The target is a peroxiredoxin from Tepidibacillus, or possibly one domain of it: MANQVMRSTVTLKDGLKVEAESRGFKVIVDEPQQMGGSNLGMTPVELLLSALGSCLTITITMFSKAFHIDIKDLKVDVEGDFDPMGAMGNDPNARSGFTEIRVNIHISSDAPESRIHRLIEMAEQKCPVSDTLRHGVGINAKFELNTEIVSA

The starting nanobody, numbered sequentially along its chain, is: QVQLVESGGGLVQTGDSLRLSCAASGRTDSIFIMGWFRQAPGKERELVAAITVKGGETYYADFAKGRFTISRDNAKNMLYLRMSSLKPEDTAVYYCAAFAMIRKGGRRRPELYWGQGTQVTVSS

In silico complex, binder last:
Amino acid sequence: MANQVMRSTVTLKDGLKVEAESRGFKVIVDEPQQMGGSNLGMTPVELLLSALGSCLTITITMFSKAFHIDIKDLKVDVEGDFDPMGAMGNDPNARSGFTEIRVNIHISSDAPESRIHRLIEMAEQKCPVSDTLRHGVGINAKFELNTEIVSA
Amino acid sequence: QVQLVESGGGLVQTGDSLRLSCAASGRTDSIFIMGWFRQAPGKERELVAAITVKGGETYYADFAKGRFTISRDNAKNMLYLRMSSLKPEDTAVYYCAAFAMIRKGGRRRPELYWGQGTQVTVSS
């Protein structure tokens, strides 16, 4: 069976604001004003952390149902170390991305702690976003140059 | 439009200190980041330090940390770079730079403005 292709289209709007769209769902992504944005949405790196947190939350929920574990409350906090100016330098040794990401999972359940721990370990391994970040992935870029791109 | 004029470059000796200045004029209300870049002969232009206009957050290239200090006088639209413990490898043309959000054709776009540069030469 061939891999499914997941798609997202991102369009530049006014200033640094962009609109990301997938399957008709739209998200505004922006930058804070000190970075030249209009502060109208999460930044790209915050969206990355949110994608990880969302994936873990959903995966934990799905695996809990498969194991008949009742989750009463679930919250996932995600943070990372990031230099917002890292992309501006010419230093090839300076990293522009996260150097560490930390996840704190808050879960309420009557299930034994050891069973919860196994659920969380399984979810971390099966979460597609976590797997992609832990192993890295090739990024192949190409471009098409036009004289002008006009968006509605 | 933004104009940037650097001053304060010159010939100094290893271990000396030097302060560069940059006067910004024109659409200075549109500037959101200012910085210093440098270009040594045969090398690409590289970031030295940057500062945000709002909040005054500073960022330094590794070679500048602990030796150089970027600062800004918001009221005067002046950008400074204090360089200490200068080394021969700091020899370069130093450029003031400003990122500004400029409206062109109904849309705001970031634009990068450069000064003409000031030569810093550090002798052994």

Every structure and ranking here is a computed prediction of the interface, and none comes from an experiment.

What does E57S, in the binder's CDR2, do to the starting design?

The ranking hardly moves. E57 only grazes the target's Q34, and the shorter serine only grazes the target's M85, so this position seems to contribute little. Elsewhere, the binder's D62 no longer lies near the like charge of the target's D91, but this brings no evident gain. The starting design stays the best so far.

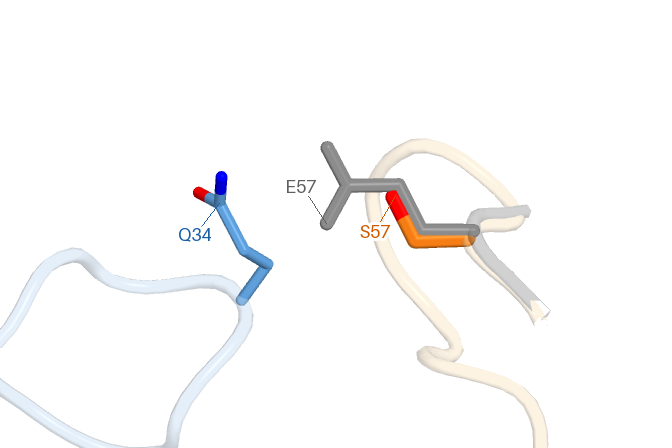
E57S is shown near the target's Q34, with the old side chain in gray, the new one in orange and target residues in blue. Only one of the repeated predictions is pictured each time, with dashes for its possible hydrogen bonds; the discussion ignores those that don't recur across predictions.

How does the design fare with F99G in CDR3?

It ranks worse, and the mutation is dropped. The ring of F99 rests against the target's M88, a favorable pairing of an aromatic side chain with methionine. With glycine, the binder cannot be placed with confidence. Losing that nonpolar contact is a likely cause, and glycine may also loosen the loop.

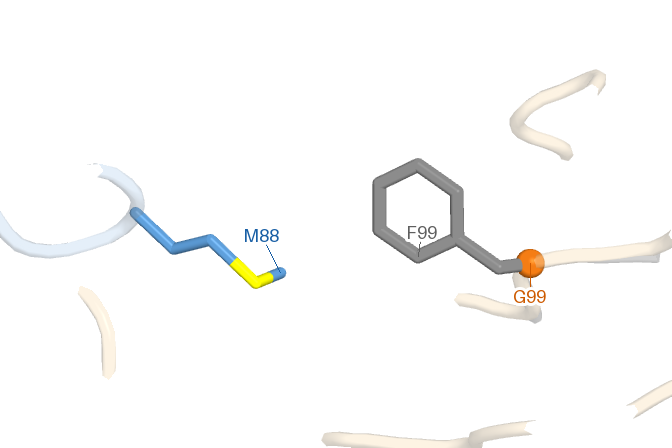
F99G is shown with the target's M88.

What happens when CDR3 takes the mutation G106R?

The design ranks about the same, so G106 stays. Arginine could in principle pair with the target's acidic D14, but it only brushes that residue, just as glycine does. A nearby opposite charge seems to offer little unless the side chains actually meet.

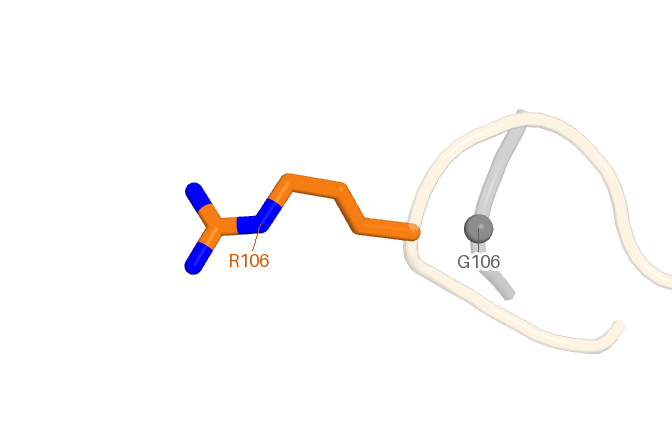
G106R is shown with no target residue close enough to be drawn.

Where does Y59K, in CDR2, leave the design?

It ranks better and becomes the best design so far. Y59 lies against the target's M85. Lysine keeps that contact and adds a salt bridge to the target's D83. The gain probably comes from its two-part chemistry: a hydrocarbon stem suited to methionine and a positive tip suited to aspartate.

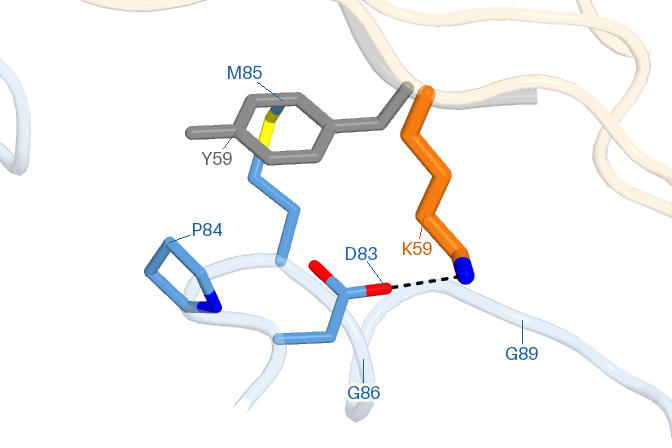
Y59K is shown with the target's D83, P84, M85, G86 and G89.

With K59 in place, what is the effect of F32Y in CDR1?

This design ranks better and is carried forward. Both rings sit against the target's M35 and G36, where glycine's lack of a side chain lets a flat ring approach the backbone. Tyrosine adds a hydroxyl, but no new hydrogen bond appears, so the contacts do not explain the gain.

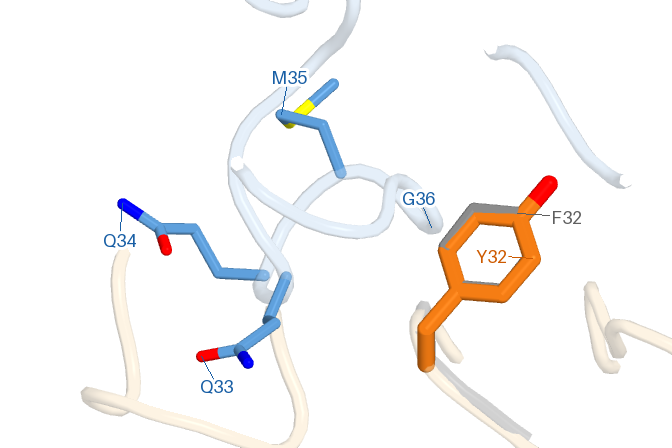
F32Y is shown with the target's Q33, Q34, M35 and G36.

What if that position then takes Y32Q?

The result ranks far worse than the best design so far. Tyrosine covers the target's M35 and G36, whereas the glutamine version has no reliably predicted placement. A flexible, polar side chain is probably a poor substitute for the broad face of a ring, and Y32 is retained.

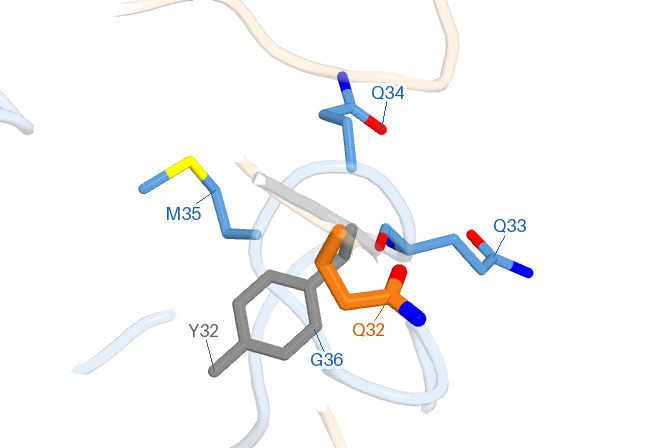
Y32Q is shown with the target's Q33, Q34, M35 and G36.

How do K54L in CDR2 and R107Y in CDR3 perform together?

The pair ranks better, giving a new best design so far. K54 rests against the target's Q34, while leucine reaches both Q33 and Q34. R107 only skims the target's D14, while tyrosine settles against it. The binder's M101 also picks up contact with the target's G15. Closer packing plausibly helps, but the credit cannot be assigned to either mutation alone.

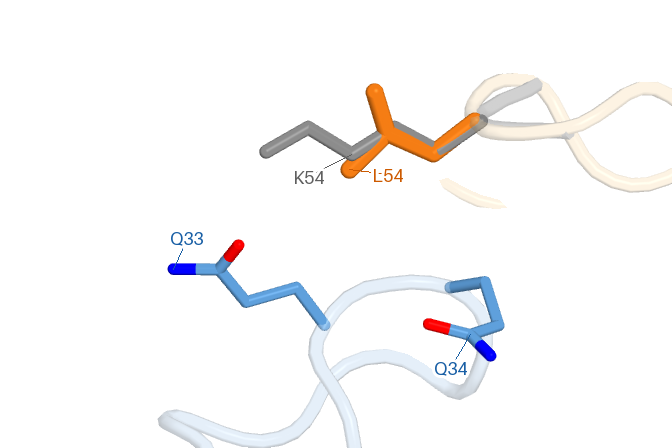
K54L is shown with the target's Q33 and Q34.

What comes of combining Y32R in CDR1 with Y107F in CDR3?

Together they rank worse, and neither is kept. R32 still touches the target's G36 but gives up M35, while F107 lies against the target's D14 as tyrosine does. The binder's F99 also loses the target's M88. New framework contacts, a backbone hydrogen bond from R45 to the target's N90 and L47 against the target's G89, evidently do not compensate. The lost methionine contacts may explain the decline, though neither mutation is isolated.

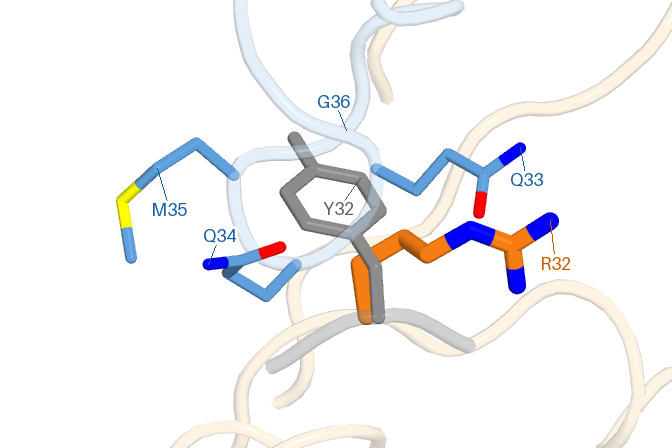
Y32R is shown with the target's Q33, Q34, M35 and G36.

How does the best design so far respond to Y107S?

It ranks far worse, so Y107 remains. The tyrosine ring presses against the target's D14, but serine makes only glancing contact with K13 and D14, and the binder's L47 gaining the target's G89 does not rescue it. Both side chains carry a hydroxyl, which suggests that the ring's bulk and reach are what matter.

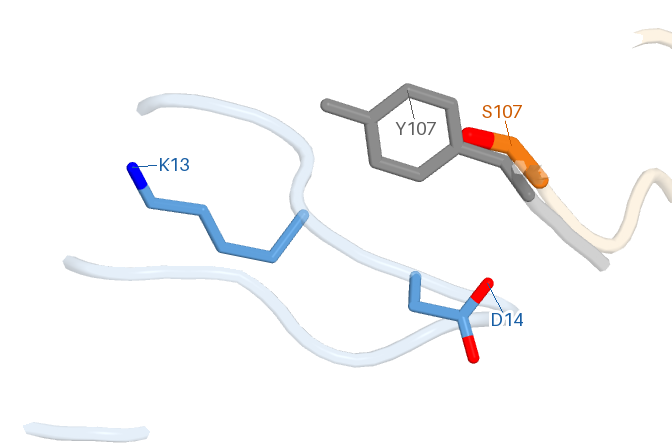
Y107S is shown with the target's K13 and D14.

What does M101T do in CDR3?

The design ranks worse and is set aside. Methionine stretches across the target's G15 and L16, and the shorter threonine trades these contacts for a hydrogen bond to the backbone of the target's G36. The framework contacts of R45 with the target's N90 and L47 with its G89 appear again. Nonpolar coverage seems more valuable here than the added hydrogen bonding.

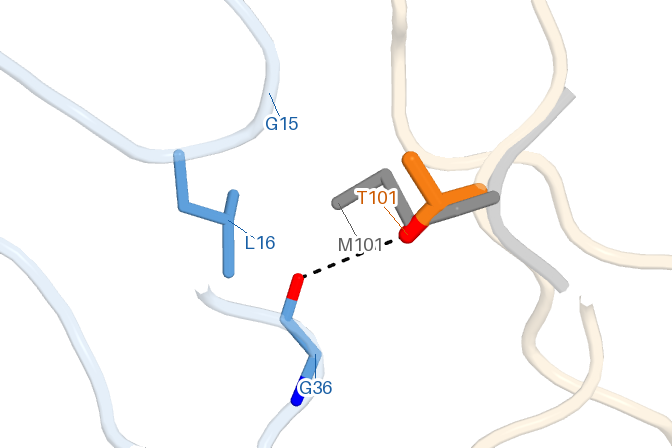
M101T is shown with the target's G15, L16 and G36.

What follows from Y32F, which restores the starting residue in CDR1?

A worse ranking follows, and tyrosine stays. Phenylalanine meets the target's M35 and G36 just as tyrosine does, so the contacts again leave the difference unexplained. Still, the preference for tyrosine now holds both with and without the mutations at binder positions 54 and 107.

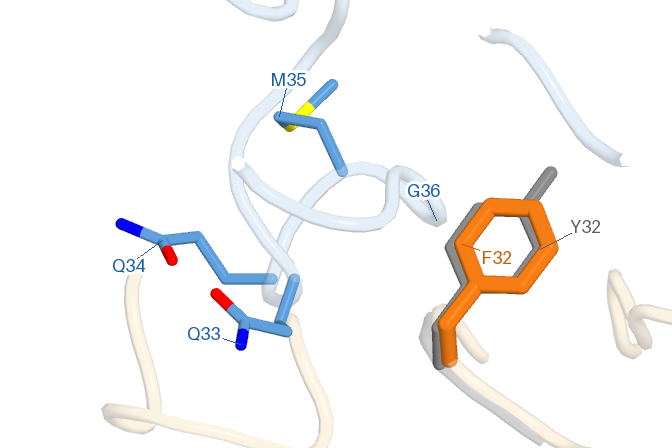
Y32F is shown with the target's Q33, Q34, M35 and G36.

How does T52L in CDR2 compare with the best design so far?

The two rank about level, and T52 is kept. Threonine touches the target's Q34 and M85. Leucine keeps both and reaches the target's M35, but the binder's I33 loses its own contact with M35. One side chain may simply be taking over from another, with no net benefit.

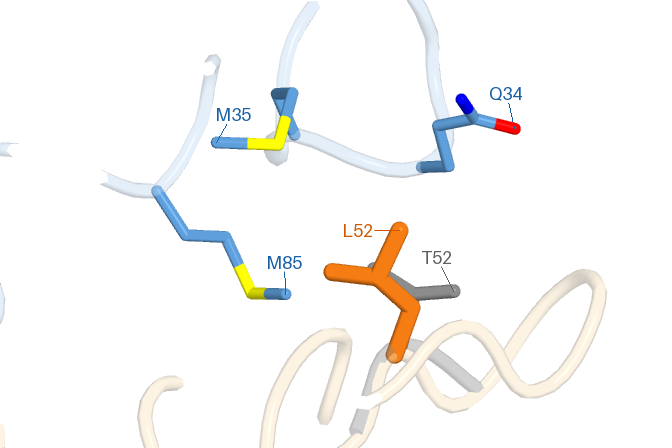
T52L is shown with the target's Q34, M35 and M85.

What is the result of R108N in CDR3?

This design ranks far worse and is not pursued. R108 forms a salt bridge with the target's D14, hydrogen bonds to its S38, and lies along D14 and G15, making backbone hydrogen bonds with both. With asparagine, the prediction no longer settles on a trustworthy arrangement. A short, neutral side chain cannot supply the salt bridge, and its loss probably unsettles the surrounding network.

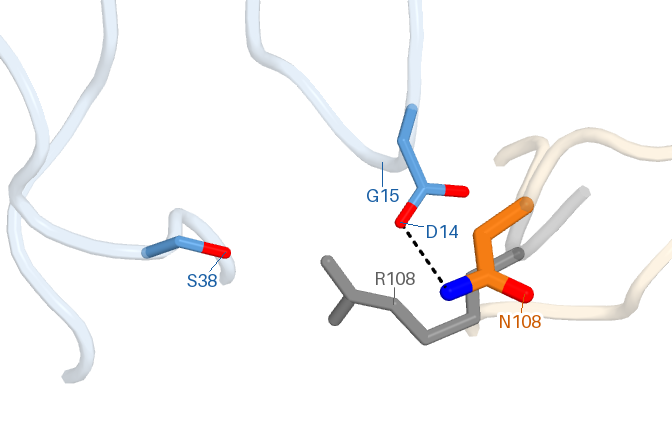
R108N is shown with the target's D14, G15 and S38.

Where do K59W in CDR2 and Y107K in CDR3 take the design?

It ranks far worse, and both are discarded. Tryptophan lies against the target's P84 and M85 but forfeits the salt bridge to D83. K107 only grazes the target's D14, despite their opposite charges. The binder's A50 and T52 also lose the target's M88 and M85, respectively. Either mutation, or both, could account for the drop.

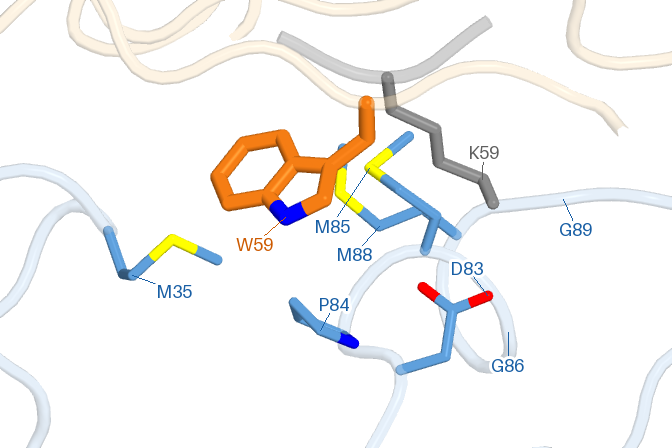
K59W is shown with the target's M35, D83, P84, M85, G86, M88 and G89.

What does K59L do by itself?

Leucine ranks far worse than lysine, so K59 stays. It preserves contact with the target's M85 but cannot form the salt bridge to D83, and the binder's L47 and A50 both lose the target's M88. Together with the earlier comparison to tyrosine, this suggests that touching M85 is only part of the job, and that the charge pair helps seat the neighboring residues.

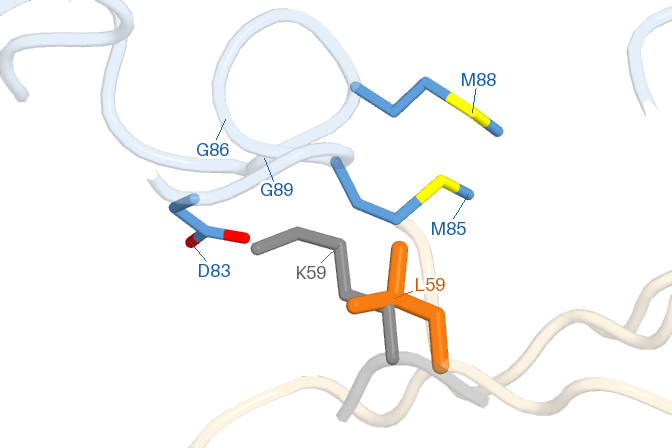
K59L is shown with the target's D83, M85, G86, M88 and G89.

How does the design fare with T52I in CDR2 and R108S in CDR3?

The combination ranks far worse and is not adopted. Beforehand, T52 touches the target's Q34 and M85, and R108 engages its D14, G15 and S38. Afterward, the binder's position is too uncertain to read contacts from. Losing the arginine is the likelier cause, since R108N alone does similar harm and T52L is tolerated, but isoleucine's own effect is unknown.

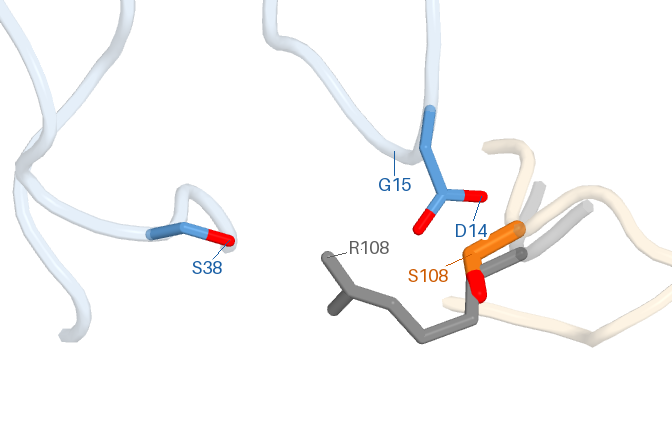
R108S is shown with the target's D14, G15 and S38.

The best design overall carries F32Y, K54L, Y59K and R107Y. It ranks far better than the start, and its interface is predicted with moderate confidence.

Its sequence is: QVQLVESGGGLVQTGDSLRLSCAASGRTDSIYIMGWFRQAPGKERELVAAITVLGGETKYADFAKGRFTISRDNAKNMLYLRMSSLKPEDTAVYYCAAFAMIRKGGYRRPELYWGQGTQVTVSS

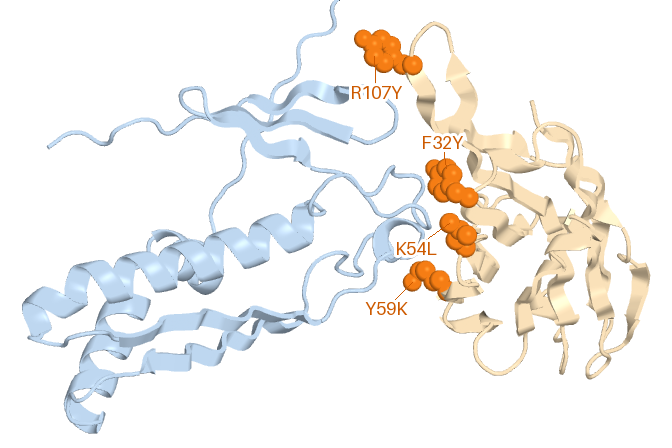
The whole final complex is shown with the target in pale blue, the binder in pale orange and the side chains that differ from the start as orange spheres.

For this target, the predictions favor long, positively charged side chains where they can reach an aspartate: binder R108 for the target's D14, and binder K59 for its D83. They favor rings on the binder at Y32, against the target's M35 and G36, at F99, against its M88, and at Y107, against its D14. The binder's M101 suits the target's G15 and L16, while L54 fits beside the target's Q33 and Q34, though its benefit is seen only together with Y107.

The predictions argue against removing either salt bridge, replacing the rings with small or flexible polar residues, or trading M101's packing for a hydrogen bond. The mutations tried at binder positions 52, 57 and 106 offer no computed gain, and neither does placing a positive charge merely near the target's D14.